Scientist: The target is a LytTR family transcriptional regulator from Prevotella sp. P2-180, possibly just one domain of it: MQTNISFSTYNEMYIVDCEKVIYLEADDHYTHVHYLTGAHFMVPFGLSEVMSSVDNVLSNDSFLLRLGRKYVVNLRAVFHVNTVKQVLVLSDNHGNSYSLNLPKATLRQLIDIMSEKTAHRQV

The starting design is a 75-residue minibinder: MSEEEVAVEMRQLIKYAREAMRRGEDDEAYRLAHEVMKILREFGSDSEEFLEIEEQANDLFFEYARRQFEKRRRQ

Predicted complex (target, then binder):
């Protein structure tokens, strides 16, 4: 409830729990919402507009992070980061995984921030 | 606007965002970084210059996230 945002068109309303979002993906003037349990839908707002709504409800709880012009990812869903292959793997609680291609520099910074947030061991 | 003129505008926004960060105006820097991403998306170029600007905007998002984590840890 506290983390819910909503989007309306003339004939539809989407009510989205930010904690259930795995990642957001920009598509022109639409945003793809990739949701827990594999649910996927589009909202008719650009990614920056969607993030404005997210920021209003999350304020200082920054588990959704903008990564480039195309993606916003849930940091709690990050499973695997491979800078050489330029792949980020996100995982949900239901056996689904999602692979995103991102630049090495972006993934390096993601590794750094995740190291700060977790009980980290480096080989 | 030409690709070069758009790049100049985005670099100015990055400069303003970095200045805001130095003043502790993190939300303003965040807003400006999002404006840069919107311009990058709408123009759609994958030139080396646009990719560098995108990386610079990403740096702002990561710094913003770090500062938000520090605020929560001090709470």

Where do they meet?

Colleague: Binder helices 2 and 3 lie across the target's L65–R69 stretch, which runs from a strand into a loop. Flanking target helices contribute M51 and D55 on one side, and T106, Q109, I113 and E116 on the other. Every structure and binding effect here is predicted by computation, not measured. Each design is compared with the template, meaning the best one so far.

Scientist: What does A65Y do? This helix 3 alanine only grazes target L65 and I113.

Colleague: It underperforms badly in silico, with no reliable binding mode. There is probably too little room for a tyrosine ring.

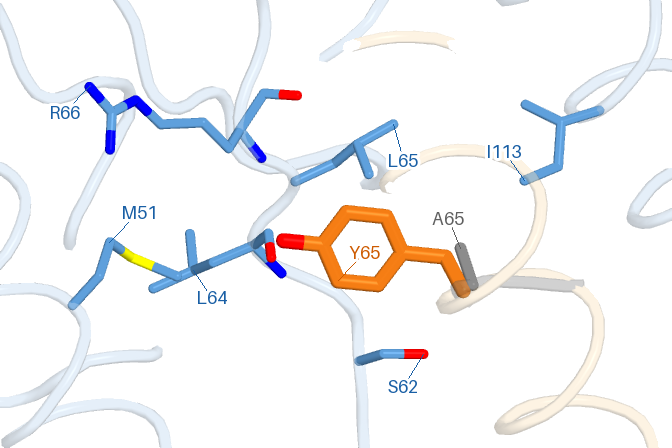
A65Y overlaid on the template's pose near target L65, R66 and I113, with the old side chain gray, the new one orange and target residues blue. In every panel, a dashed line is a polar contact in that particular model; some don't hold up in repeat predictions, and the text doesn't count them.

Scientist: And F62E? The helix 3 phenylalanine rests against target L65, L67, T106, Q109, L110 and I113.

Colleague: This design underperforms the template by a wide margin in silico and finds no convincing placement. That patch is largely hydrophobic, so burying a carboxylate there is likely costly.

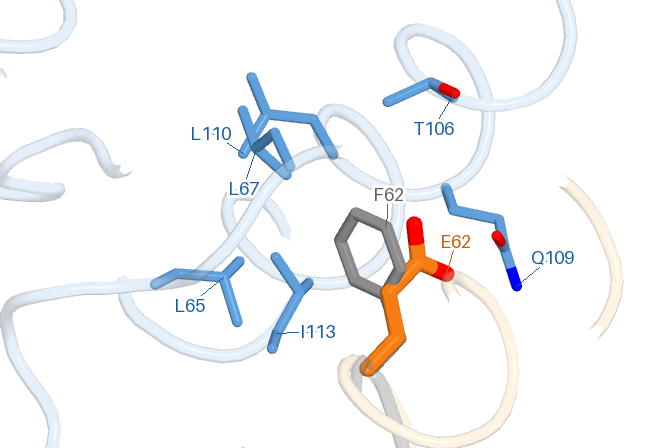
F62E overlaid on the template's pose, with target L65, L67, L110 and I113.

Scientist: What about N58M+D59L in helix 3? N58 hydrogen-bonds to target T106 and the G68 backbone, and D59 to target Q109.

Colleague: In silico the pair underperforms severely, leaving the docking uncertain. Neither new side chain can replace those hydrogen bonds, which may be why, though the two effects can't be separated.

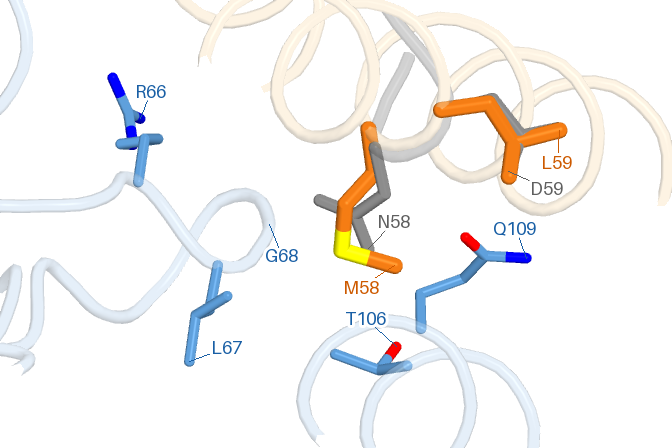
N58M+D59L with target G68, T106 and Q109.

Scientist: Take M37F+A65D+Q68M+R72K. M37, in helix 2, lies on target R66, G68 and R69. In helix 3, A65 grazes target L65 and I113, Q68 brushes target N60, and R72 bonds to the N60 backbone and leans on target D61.

Colleague: The combination greatly underperforms in silico, and no dependable complex emerges. A rigid ring at 37 or a charge at 65 could be responsible, but four changes obscure the cause.

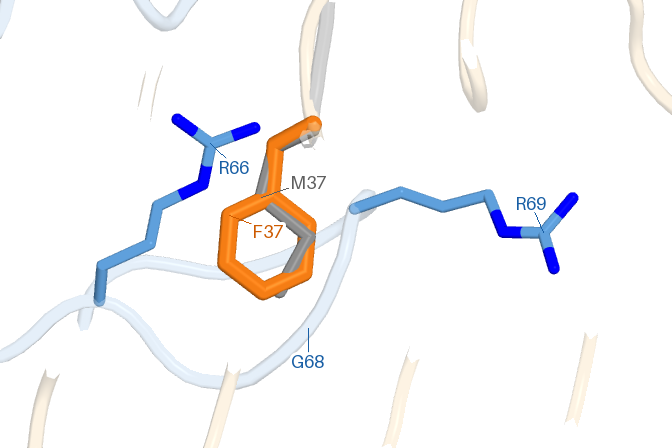
M37F overlaid on the template's pose, with target R66, G68 and R69.

Scientist: How does Y30M+F61E fare? Y30, in helix 2, hydrogen-bonds to target D55, while F61, in helix 3, sits against target R66.

Colleague: It underperforms heavily in silico, without a trustworthy pose. Losing the tyrosine hydroxyl may matter, as may putting a charge beside target L65.

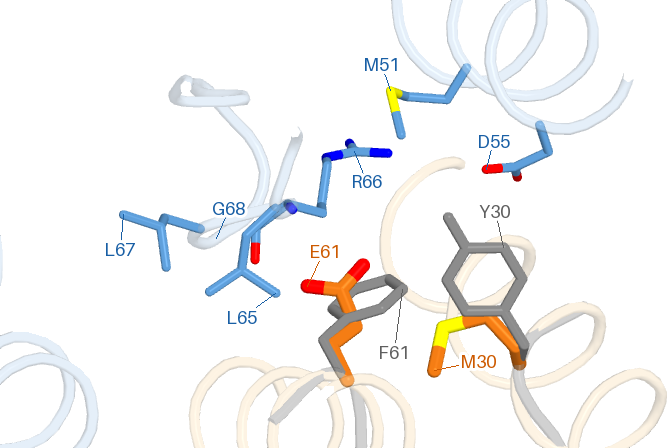
Y30M+F61E overlaid on the template's pose, with target D55, L65 and R66.

Scientist: And M37N+A65N, replacing the methionine on target R66, G68 and R69 and the alanine near target L65 and I113?

Colleague: That underperforms drastically in silico, and its placement is unresolved. Polar amides may be poor substitutes for nonpolar side chains at either spot.

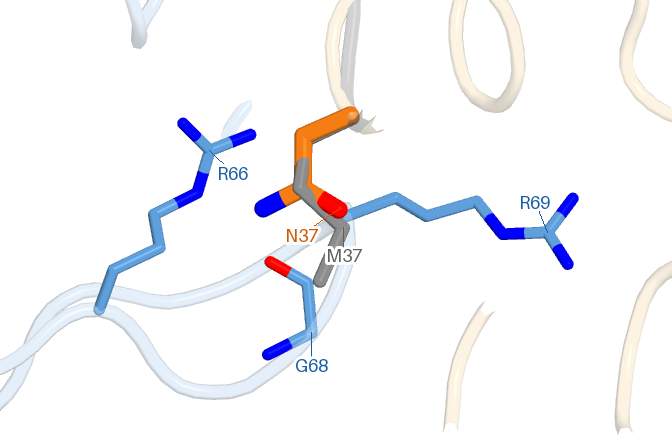
M37N+A65N is represented by M37N, overlaid on the template's pose with target R66, G68 and R69.

Scientist: What happens with D46A+F62I? D46, in the binder's loop, forms a salt bridge with target R69, and F62 covers the hydrophobic patch.

Colleague: The design falls far short, underperforming in silico with no credible docking. Alanine can't form the bridge, and isoleucine's beta branch may suit the helix or patch poorly. Either could be the cause.

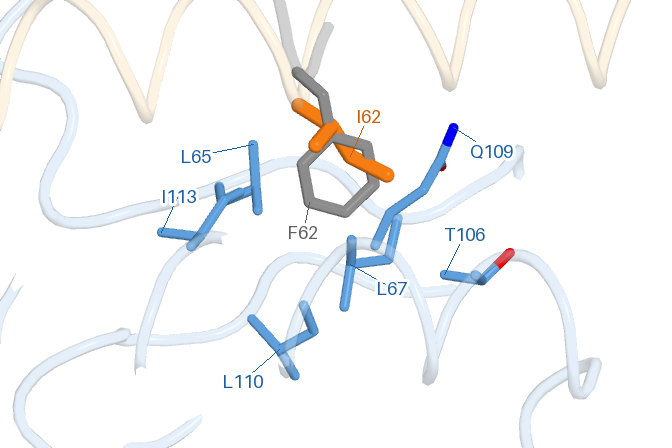
F62I with target L65, L67, L110 and I113.

Scientist: Consider L40T+F61W+F62H+R72H. L40, in helix 2, touches target R69 and bonds to it through the backbone. F61 meets target R66, F62 the patch, and R72 target N60 and D61.

Colleague: In silico it underperforms by a long way, and the binding mode is unclear. A polar histidine on the patch is one suspect among several.

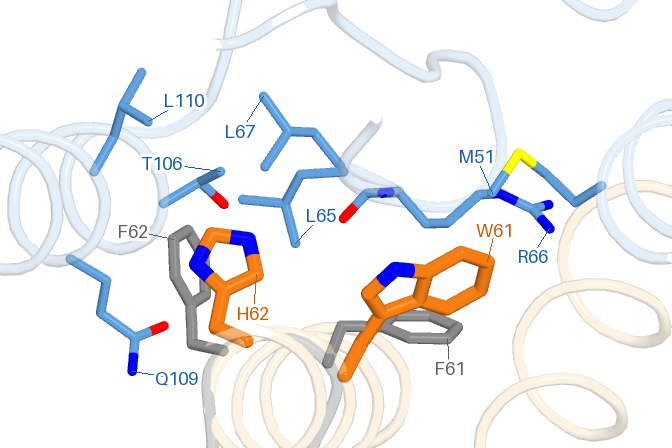
F62H+F61W overlaid on the template's pose, with target L65, R66, L67 and L110.

Scientist: What of L51A+F61V? L51, in helix 3, skims target R69, and F61 lies against target R66.

Colleague: It underperforms in silico, though less severely. A51 still skims R69, V61 only brushes target L65 and R66, and binder D46 loses its bridge to R69. Reduced packing or the lost bridge might explain it.

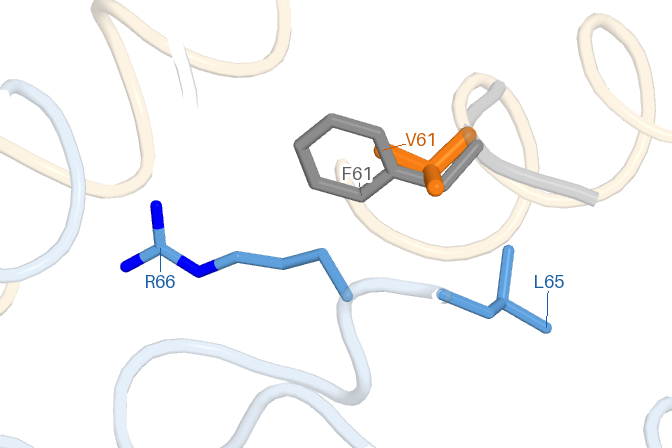
F61V with target L65 and R66.

Scientist: How about R41D+F61V+F62L+F69I? R41, in helix 2, touches target A26 and R69 and bonds to the A26 backbone. F61 and F62 are as before, and F69, in helix 3, contacts target L75, I113 and K117.

Colleague: This one outperforms in silico and becomes the template. D41 forms a salt bridge with target R66 and hydrogen-bonds to the side chain and backbone of target S48. Binder H34 moves from R66 to target S48 and S52. L62 rests on target L65, Q109 and I113, I69 on target E116 and K117, and V61 makes only light contact. An acid plausibly suits those target arginines better than another arginine does, but no mutation can take sole credit.

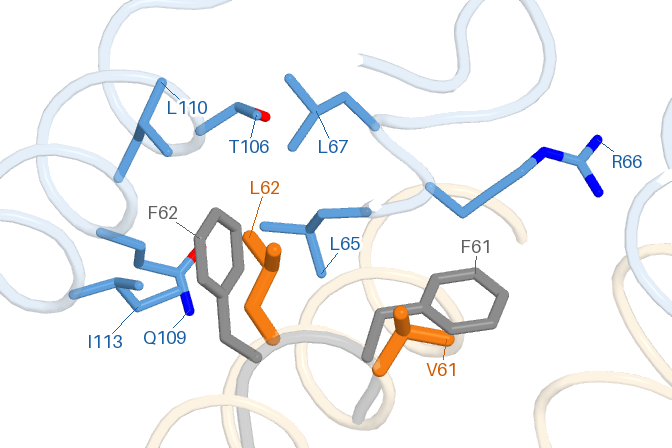
F62L+F61V with target L65, R66, Q109 and I113.

Scientist: And E70R? That helix 3 glutamate has no consistent contact with the target.

Colleague: In silico, E70R outperforms the template and is carried forward. The arginine lies against target E116 and forms a salt bridge. A positive side chain probably complements that acid where a negative one could not.

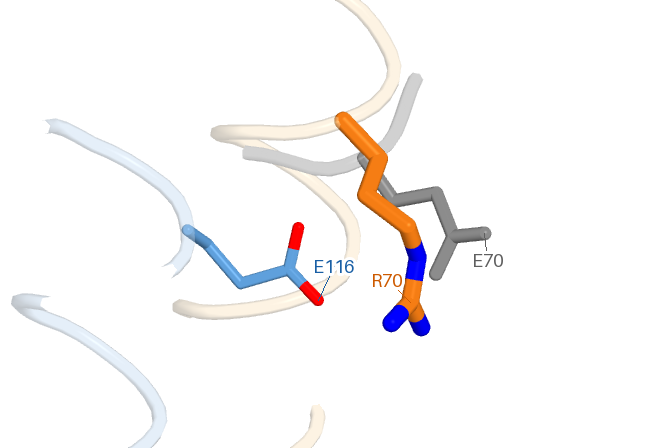
E70R with target E116.

Scientist: What does H34L+K38Q do in helix 2? H34 touches target S48 and M51 and hydrogen-bonds to target S52, while K38 leans on S48.

Colleague: It underperforms sharply in silico. Q38 stays on S48, but L34 hardly reaches the target, just grazing D55. Binder M37 comes off target R66 and R69, and D41 loses its S48 backbone bond. Binder L40 and D41 gain polar contacts with R69, which suggests helix 2 has shifted to a poorer fit.

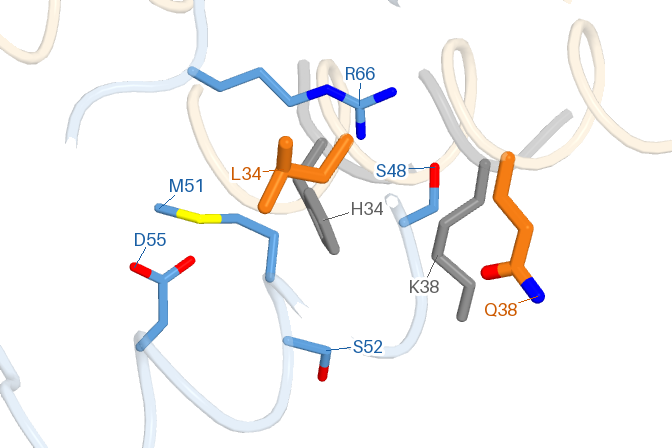
H34L+K38Q with target S48, M51, S52 and D55.

Scientist: And L40F+D41M? L40 rests on target R69, and D41 holds target S48 and R66.

Colleague: The pair underperforms markedly in silico, with no well-defined complex. Methionine can't reproduce the acid's polar bonds, and phenylalanine may crowd R69.

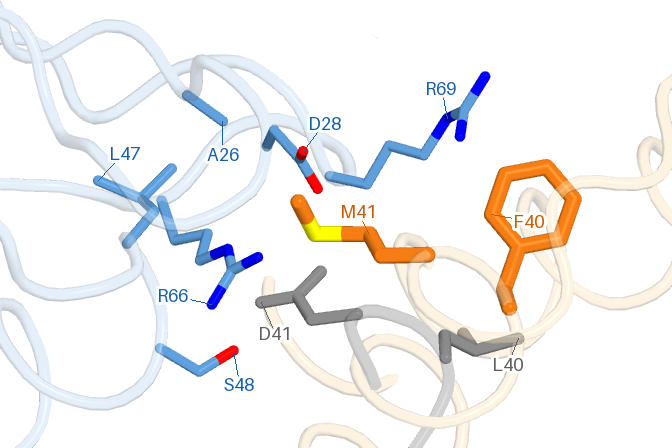
D41M+L40F with target S48, R66 and R69.

Scientist: What about H34M alone, replacing the histidine on target S48, M51 and S52?

Colleague: It roughly matches the template in silico, so H34 stays. M34 keeps contact with M51 but has no S52 bond. That bond therefore looks dispensable, and reaching M51 may be enough.

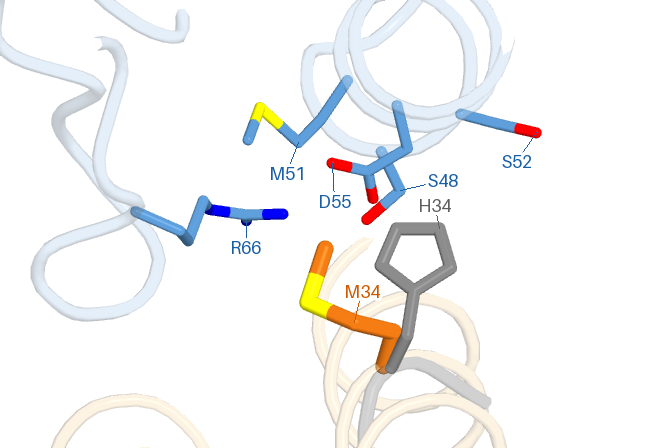
H34M with target S48, M51 and S52.

Scientist: How does M37A fare? The methionine spans target R66, G68 and R69.

Colleague: In silico it underperforms by a large margin. Alanine just brushes target S48 and R66. Binder L40 and S45 lose contacts with R69, and binder N58 with target L67. The long side chain probably fills space that steadies its neighbors.

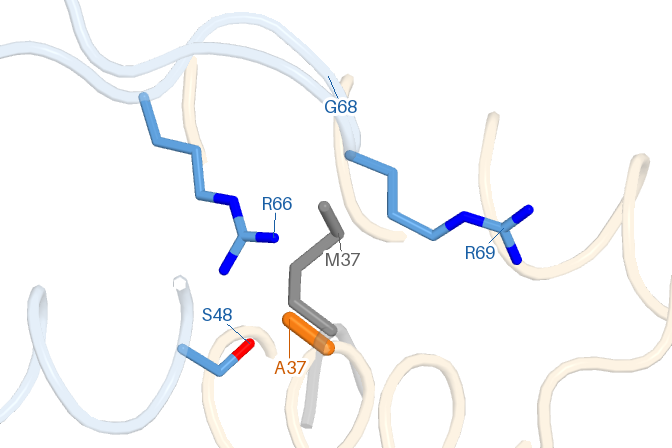
M37A with target S48, R66, G68 and R69.

Scientist: Take H34Q+D41E+S45P+R70K. H34 meets target S48, M51 and S52, and D41 binds target S48 and R66. The backbone of loop residue S45 bonds to target R69, and R70 pairs with target E116.

Colleague: The design is about level in silico, and the template is unchanged. Q34 bonds to target R66, and E41 keeps the S48 bonds and touches target L47. P45 retains the backbone bond, binder G44 adds another to R69, and K70 still touches E116. The salt bridges from 41 and 70 disappear, so gains and losses may cancel.

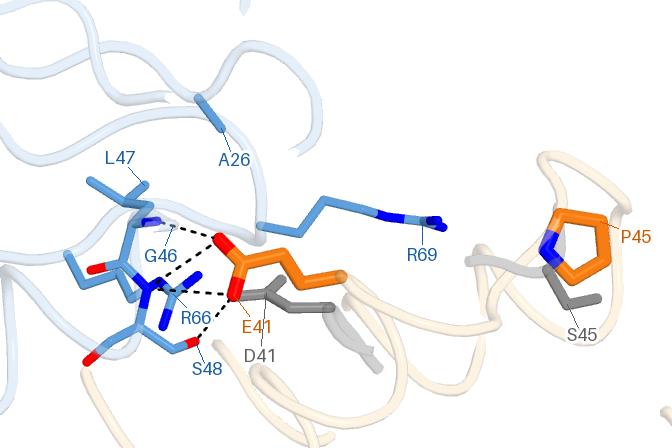
D41E+S45P with target L47, S48, R66 and R69.

Scientist: And F50M+L51N in helix 3? F50 has no lasting target contact, and L51 skims target R69.

Colleague: It outperforms in silico, giving a new template. N51 hydrogen-bonds to R69, M50 brushes it, and binder E54 gains packing on target G68. An amide likely suits the guanidinium better than leucine does, although F50M may contribute.

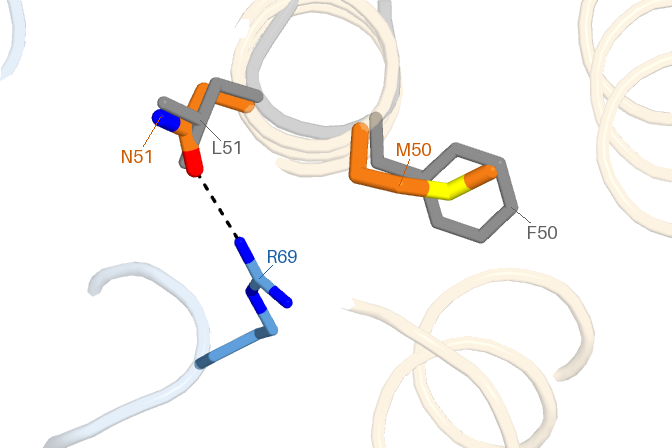
L51N+F50M with target R69.

Scientist: What about M37L? Here M37 covers target R66, G68 and R69, and its backbone bonds to target S48.

Colleague: Leucine underperforms in silico, so methionine remains. L37 keeps only R66. Binder H34 trades its S48 and S52 bonds for one to target R66, and binder N58 loses its R66 backbone bond, although binder D46 regains its R69 bridge. A shorter, branched side chain apparently can't cover the same stretch.

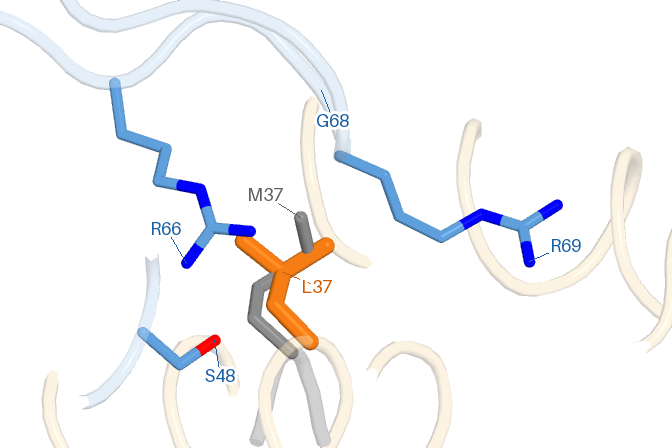
M37L with target S48, R66, G68 and R69.

Scientist: Which design is best overall?

Colleague: The one with R41D+F50M+L51N+F61V+F62L+F69I+E70R, which far outperforms the start in silico and has a confidently predicted interface: MSEEEVAVEMRQLIKYAREAMRRGEDDEAYRLAHEVMKILDEFGSDSEEMNEIEEQANDLVLEYARRQIRKRRRQ

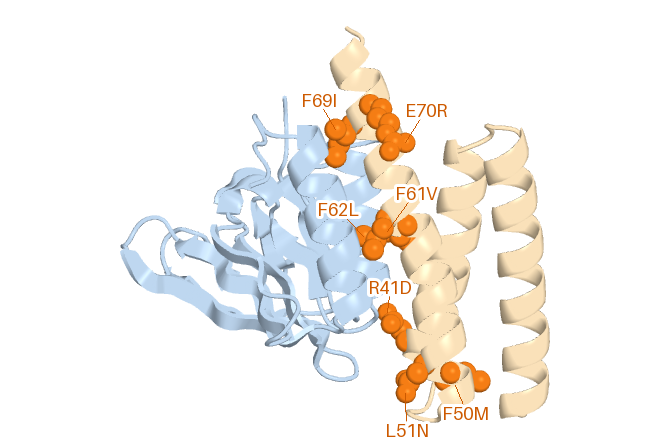
The whole final complex, with the target pale blue, the binder pale orange and side chains that differ from the start as orange spheres.

Scientist: So what does this target want from a binder?

Colleague: The predictions favor polar and acidic partners around its R66 and R69: an acid at binder 41, which also holds target S48, along with binder N51, E54 and N58. They favor methionine at binder 37 across that stretch, leucine or phenylalanine at 62 on the hydrophobic patch, and arginine at 70 facing target E116. Binder Y30, D59 and R72 add hydrogen bonds, though none is tested alone, and position 34 accepts histidine or methionine.

Single mutations argue against a charge like glutamate at 62, a bulky ring at 65, and alanine or leucine at 37. Combined mutations suggest, less firmly, avoiding nonpolar replacements at 41, 58 and 59.